The target is a DUF3426 domain-containing protein from a Myxococcales bacterium, possibly a single domain of it. Its binding site spans several strands and their neighbouring loops, mixing acidic side chains with hydrophobic patches.

Target sequence: MRRCYARERLVDQFPVFGEDGFSKVGGLGPDAFRITLYRDAELASAAVDTTEIPGSPGEYRLGFTPDAAGIWEVEIAYVAGRQVYAEQYEVIEPVVVGSSRPPGQG

Starting binder, a 70-residue minibinder that meets the site with two helices: NNAKARLYQYLQKQFFRQFREEVRQQKKLQEQQGGGGGYFSSEEERREFYRRIMQQFKQQFREAIERFMA

Backbone model:
Amino acid sequence: MRRCYARERLVDQFPVFGEDGFSKVGGLGPDAFRITLYRDAELASAAVDTTEIPGSPGEYRLGFTPDAAGIWEVEIAYVAGRQVYAEQYEVIEPVVVGSSRPPGQG
Amino acid sequence: NNAKARLYQYLQKQFFRQFREEVRQQKKLQEQQGGGGGYFSSEEERREFYRRIMQQFKQQFREAIERFMA
């Protein structure tokens, strides 16, 4: 399970497969997907974006910003192909490093 | 093989759903017992609660993958 920080943009990648089981489906916009988020097993609200990866037809990048620590789960359903990408992330609060010190010469 | 990858994703979705159901049941049970209704003494204790349940379901998922896709 991937560890991520709260209030930092989380980016991941997912494929969409054709019905033949061999090819991938390119050219899908955000309207092709139904997206659900959970935090600690309850529905969560966050804007999730999707973008096809340039040069890799049928491969998509997802991104969102979890607003709190917890076990987050994303489900991206490609409705026309009856497929679902599902993944989990352990989101933790960033450790507050005392101060950001300037890079020292020594 | 795309067909195996699609099956893997479907099984993963099913196990994540079961994880969510188990968490909800454990929280409900804790609230019925009056002492532990999701309240933890620290954030680390809270994270460990969810991680323990997740590890249990990851093991079940791994066994299912071996059984159905081997």
């Amino acid at each position: 399970m991937r560890r991520c920080y709260a209030r930092e943009r989380l980016v991941d990648q997912f494929p969409v497969f054709g019905e033949d089981g061999f090819s991938k489906v390119g050219g899908l916009g955000p309207d092709a997907f139904r997206i659900t988020l959970y935090r600690d097993a309850e529905l969560a609200s966050a804007a999730v974006d999707t973008t096809e990866i340039p040069g890799s037809p049928g491969e998509y990048r997802l991104g969102f910003t979890p607003d709190a620590a917890g076990i987050w789960e994303v489900e991206i359903a490609y409705v026309a192909g009856r497929q679902v990408y599902a993944e989990q992330y352990e989101v933790i609060e960033p450790v507050v490093v005392g101060s950001s010190r300037p890079p020292g010469q020594g | 093989n795309n067909a195996k990858a699609r099956l893997y994703q479907y099984l993963q979705k099913q196990f994540f759903r079961q994880f969510r159901e188990e968490v909800r049941q454990q929280k409900k049970l804790q609230e019925q017992q009056g002492g532990g209704g999701g309240y933890f003494s620290s954030e680390e204790e809270r994270r460990e609660f969810y991680r323990r349940i997740m590890q249990q379901f990851k093991q079940q998922f791994r066994e299912a993958i071996e059984r159905f896709m081997a």

Every structure and binding effect described here is computed, not measured.

## Step 1

Problem: Evaluate the effect of A5G, F19Y and R20A on predicted affinity.

Solution: Predicted affinity falls sharply, and the binder can no longer be placed reliably. In the starting design's first helix, A5 touches target F17, F19 rests on target I71 and E73, and R20 forms salt bridges with target E73 and E75. Losing those bridges is a plausible cause, though no change is isolated.

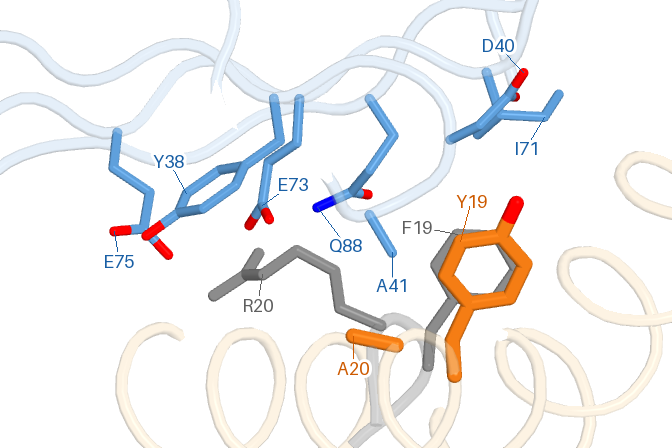
R20A and F19Y near target Y38, I71, E73 and E75, with old side chains gray, new ones orange and target residues blue. In every panel, a dashed line is a polar contact in that particular model; the description keeps to bonds found in a majority of the models.

## Step 2

Problem: In predicted binding, is F19Y alone an improvement or a regression?

Solution: An improvement, and it becomes the running best. Y19 keeps the ring's contacts with target I71 and E73, while binder R46 now packs against target D40. The added hydroxyl may suit this partly acidic surface. Step 1's loss therefore probably comes from its other changes.

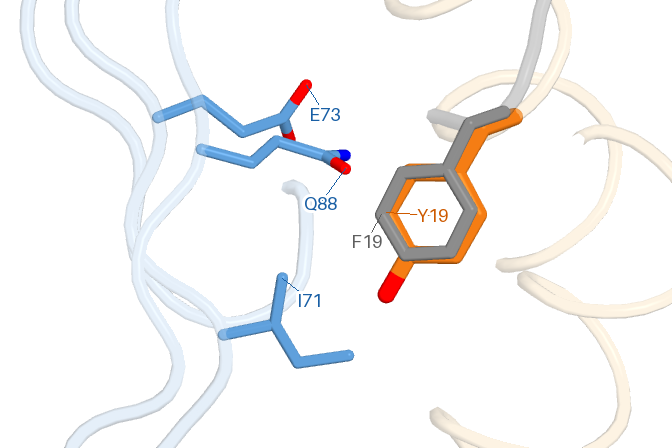
F19Y beside target I71, E73 and Q88.

## Step 3

Problem: True or false: R6S, Q9I and R51W weaken predicted binding.

Solution: True. S6 gives up arginine's contacts with target F17 and Q83 and its hydrogen bond to the target G81 backbone. I9 reaches target V84 but cannot make glutamine's hydrogen bond to the target A86 backbone. On the second helix, W51 trades a salt bridge with target E90 for glancing contact. Any of these losses could contribute.

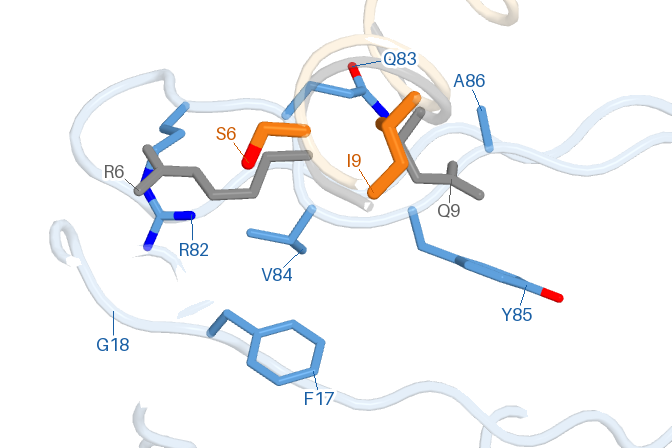
Q9I and R6S near target F17, Q83, V84 and A86.

## Step 4

Problem: Does the K58R variant retain less predicted affinity than the running best?

Solution: No, it retains about the same, and is not kept. K58, on the second helix, only grazes target M1, whereas arginine packs against it and hydrogen-bonds to target Q88. These new contacts bring no evident benefit.

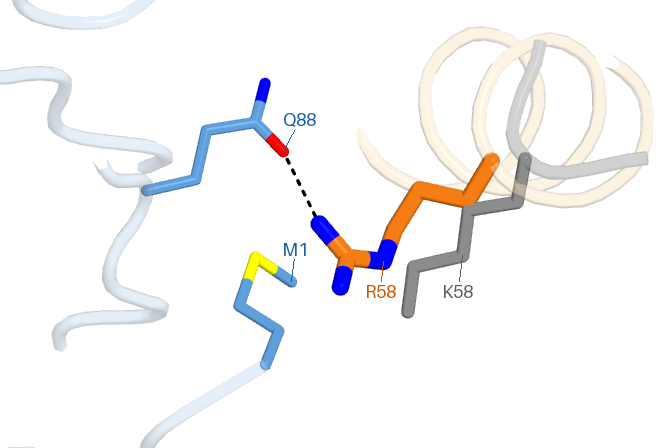
K58R beside target M1 and Q88.

## Step 5

Problem: Does modelled binding survive F15L and Y19L intact?

Solution: No, it weakens. Neither residue at binder position 15 makes lasting target contact. L19 loses tyrosine's hold on target I71 and E73 and merely brushes target Q88, making the missing ring the likelier cause.

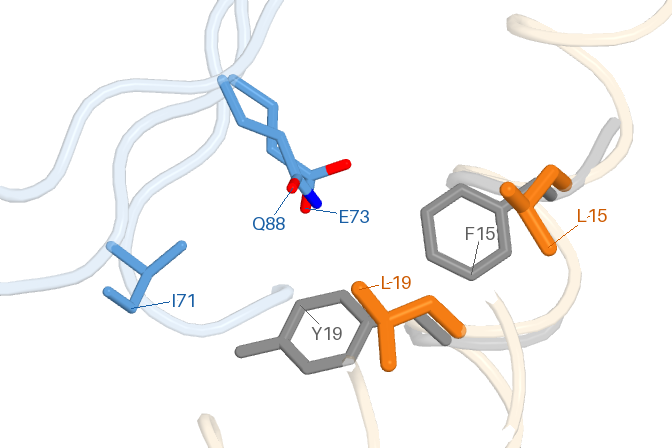
Y19L and F15L, with target I71, E73 and Q88.

## Step 6

Problem: Tell me whether Q12I, E43M and M54T affect predicted binding.

Solution: They seem to: it weakens greatly. I12 settles against target A86, while M43 loses glutamate's faint contact with target A69. T54 keeps target M1 but loses methionine's reach to target I71 and Q88. Isoleucine and threonine both branch near the backbone, which may unsettle the helices, but the cause is unresolved.

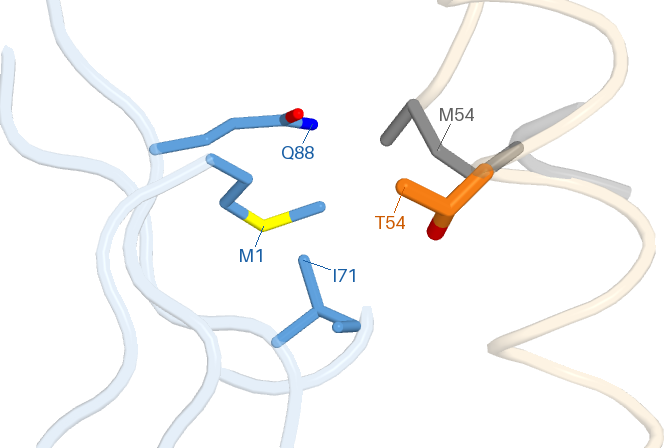
M54T near target M1, I71 and Q88.

## Step 7

Problem: Evaluate the effect of F16S, R46K and R51Y on predicted affinity.

Solution: Predicted affinity increases, and all three enter the running best. S16 gives up phenylalanine's packing on target A86, E87 and Q88. K46 loses the salt bridge to target D40, but the binder shifts and its R47 takes over that role. Y51 swaps a salt bridge with target E90 for packing on target M1, I71 and E90. The new contacts may outweigh the losses, though no single change can be credited.

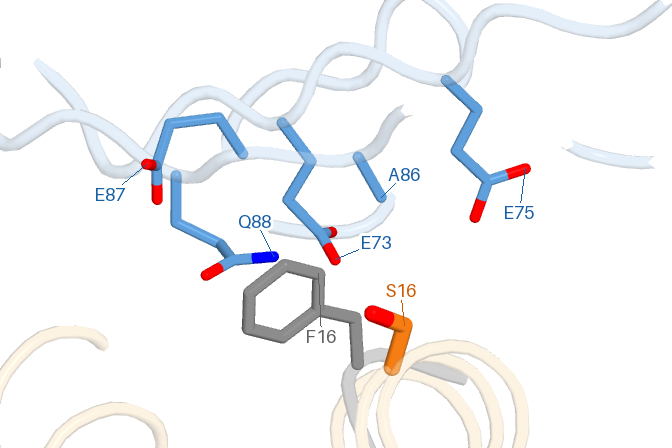
F16S near target E73, E75, A86, E87 and Q88.

## Step 8

Problem: Is the variant with A5V, R47K and Y50R a predicted improvement or regression?

Solution: A large regression. V5 gains packing on target P15 and F17, but K47 loses arginine's contacts with target D40 and A69. R50 leaves tyrosine's place on target D40 and I71 for target M1 and Q88. Releasing D40 at both positions may explain the drop.

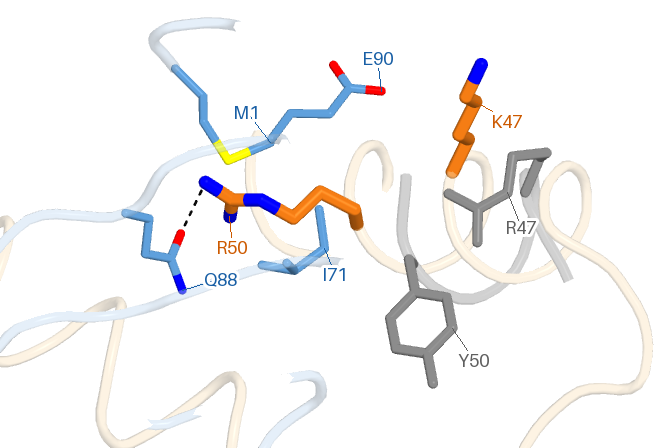
Y50R and R47K near target M1, I71, Q88 and E90, with the old binder overlaid on the new pose.

## Step 9

Problem: True or false: Y19L alone makes the binder weaker in prediction.

Solution: True, much weaker, with no dependable placement on the target. Y19 lies against target A41 and E73 in the running best. As step 5 suggests, leucine seems unable to replace a broad aromatic ring here.

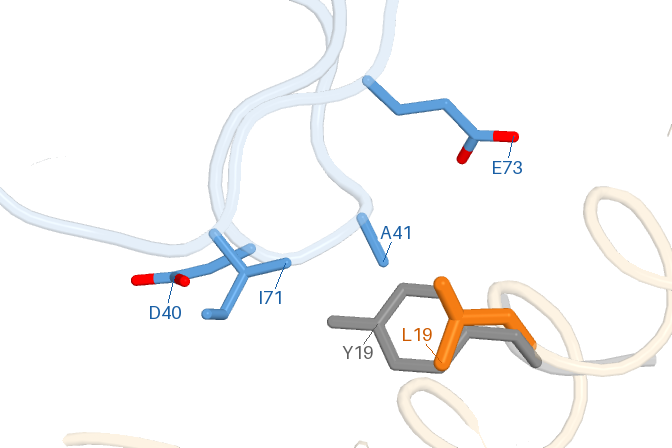
Y19L near target D40, A41, I71 and E73.

## Step 10

Problem: Does the variant with R20S and V23A retain less predicted affinity?

Solution: Yes, far less, and its position becomes uncertain. R20 packs on target Y38 and A41 and pairs with target E73 and E75, while V23, a turn along the helix, also touches A41. Serine has neither arginine's reach nor its charge. Together with step 1, this implicates R20, although neither step changes it alone.

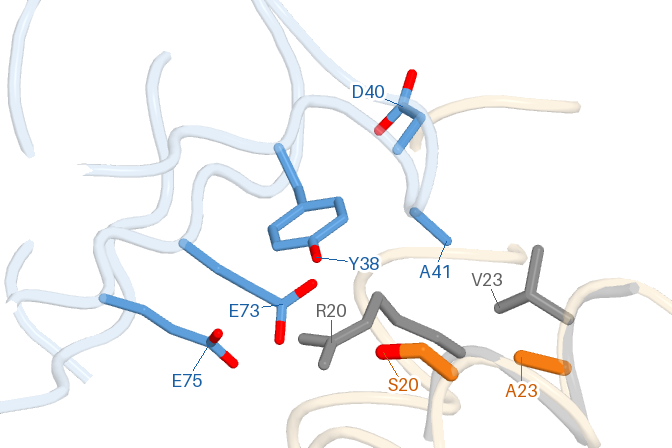
R20S and V23A near target Y38, A41, E73 and E75, with the variant overlaid on the earlier pose.

## Step 11

Problem: Does predicted binding survive R47W intact?

Solution: No, it weakens greatly. R47 sits near the positive target R39, but forms a salt bridge with target D40 and packs on target A69. Tryptophan abandons these for target E90. A bulky, uncharged ring appears to fit this polar spot poorly.

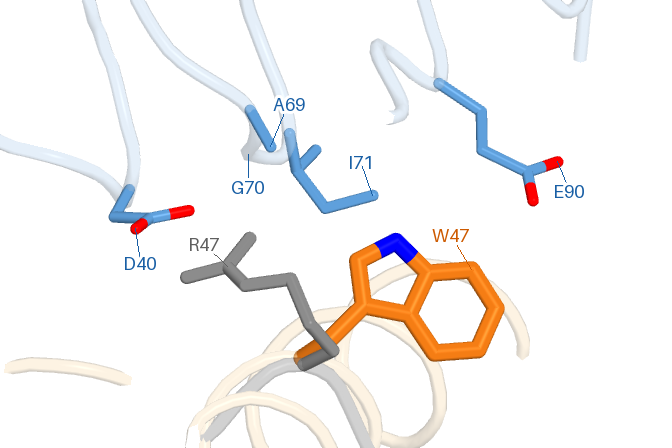
R47W near target D40, A69 and E90.

## Step 12

Problem: Tell me whether N2D affects modelled binding.

Solution: It doesn't appear to, and the running best stands. At the start of the first helix, N2 hydrogen-bonds to the target loop backbone from E19 to G21. Aspartate instead packs on target F17, suggesting that those bonds are dispensable.

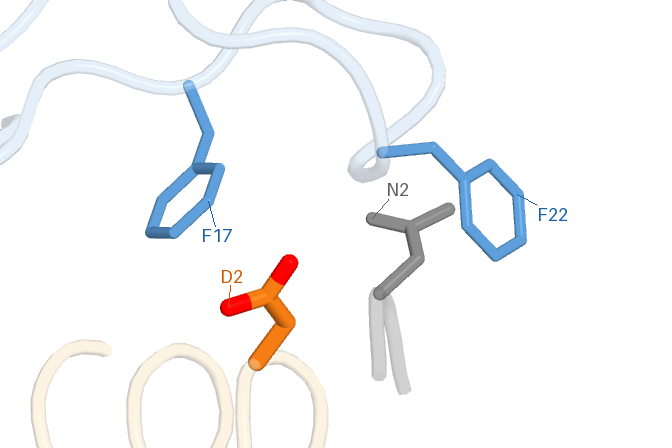
N2D beside target F17 and F22, with the old binder overlaid on the new pose.

## Step 13

Problem: Evaluate the effect of A5R and R47V on predicted affinity.

Solution: Predicted affinity decreases steeply. A5 only skims target G21, whereas R5 packs on target P15 and F17 but brings positive charge near target K24. V47 loses target D40 and A69 and scarcely reaches target E90. Charge repulsion, lost contacts or both could be responsible.

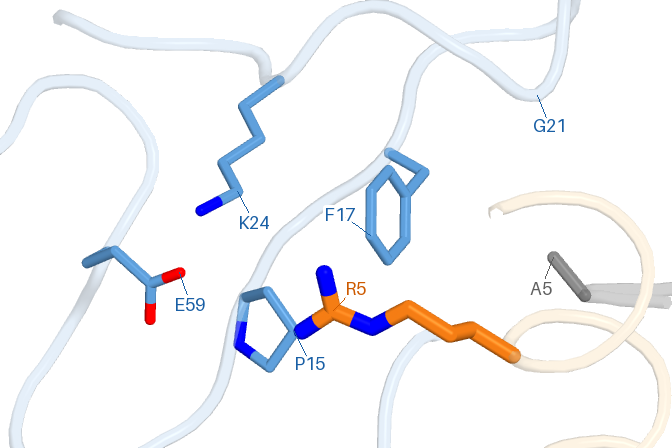
A5R near target P15, F17, G21 and K24.

## Step 14

Problem: Do S16F and M54A make a predicted improvement or regression?

Solution: An improvement, and both join the running best. Serine's glancing contacts give way to F16's restored packing on target A86, E87 and Q88. A54 only grazes target M1, I71 and Q88, where methionine packs, so that bulk is evidently not essential. A ring lying across the strand is a plausible source of the gain, but the changes are not separated.

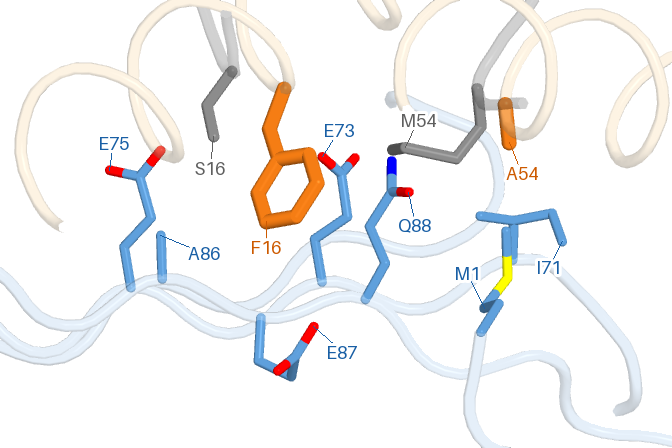
M54A and S16F near target M1, I71, A86, E87 and Q88.

## Step 15

Problem: True or false: N2P and R47H weaken predicted binding.

Solution: False; it barely shifts, and neither is kept. P2 loses asparagine's hydrogen bonds to the target backbone but packs on target F17, G21 and F22. H47 exchanges the salt bridge with target D40 for a hydrogen bond to target E90. The bridge thus seems replaceable, perhaps when another polar bond compensates, something K47, W47 and V47 do not provide.

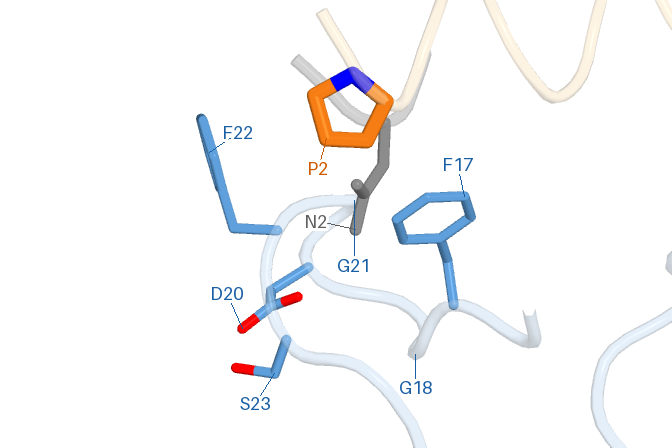
N2P beside target F17, G21, F22 and S23.

## Step 16

Problem: Does the Y50F variant retain less predicted affinity than the running best?

Solution: Yes, it retains less. Both rings pack on target D40, so the contacts do not explain the drop. Tyrosine's hydroxyl may simply make a better neighbour for an acidic side chain.

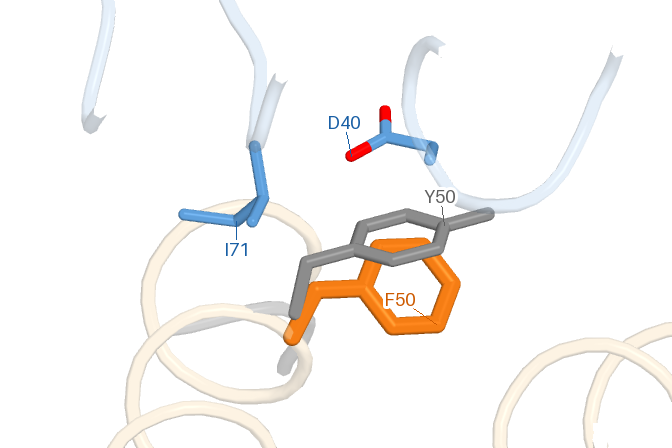
Y50F beside target D40 and I71.

## Step 17

Problem: Does modelled binding survive Y50F and Y51R intact?

Solution: No, it weakens. F50 now only brushes target D40 and I71. R51 keeps tyrosine's packing on target E90 and adds a salt bridge, but approaches the like-charged target R3. It fails to rescue Y50F, and its own effect is unclear.

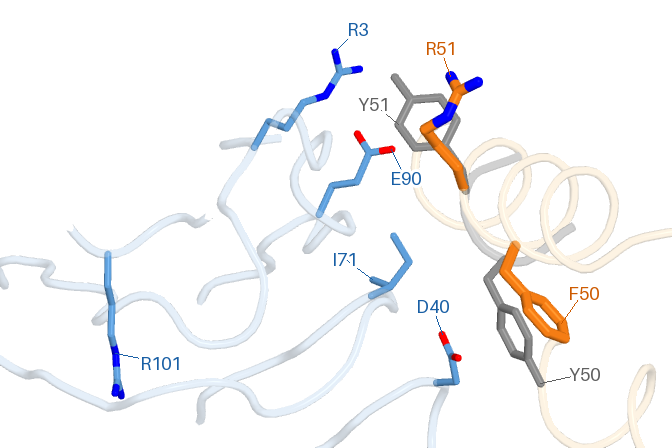
Y51R and Y50F near target R3, D40, I71 and E90.

## Step 18

Problem: Tell me whether Y19H, R24M and Y51E affect predicted binding.

Solution: They seem to: it weakens drastically, leaving no reliable model of the complex. H19 offers a smaller ring to target I71 and E73. M24 cannot make arginine's hydrogen bond to the target A41 backbone. E51 would set negative charge where tyrosine rests on target E90. Each could contribute.

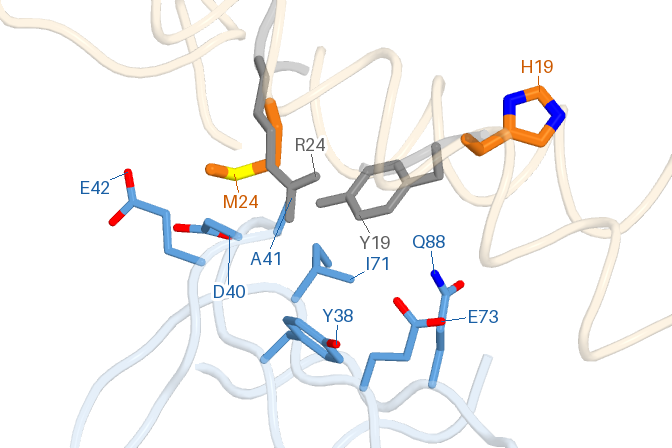
Y19H and R24M near target A41, E42, I71 and E73.

## What the target favors

The best design comes from step 14. It carries F19Y, R46K, R51Y and M54A, and is predicted to bind far better than the start.

Final sequence: NNAKARLYQYLQKQFFRQYREEVRQQKKLQEQQGGGGGYFSSEEEKREFYYRIAQQFKQQFREAIERFMA

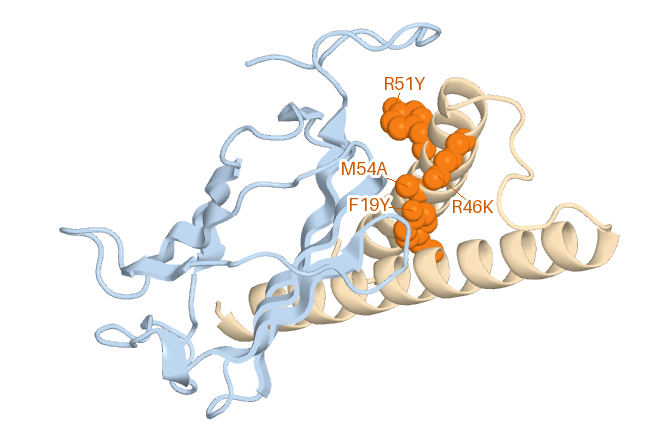
The final complex, with the target pale blue, the binder pale orange and side chains that differ from the start as orange spheres.

On the first helix, the predictions favor an aromatic ring at 19, preferably tyrosine, against target I71 and E73. They also support R20, reaching target E73 and E75, and F16, lying across target A86 to Q88, though neither is tested alone.

On the second helix, they favor tyrosine at 50 beside target D40, and arginine or possibly histidine at 47, bonding to an acidic target residue. Tyrosine at 51 against target E90 appears in the best design, while position 54 can be as small as alanine. Positions 2 and 58 tolerate the changes tried.

The clearest predicted costs come from leucine at 19, tryptophan at 47 and phenylalanine at 50. Less certainly, the predictions also argue against shortening R20, enlarging A5 or placing like charges near target K24 and E90.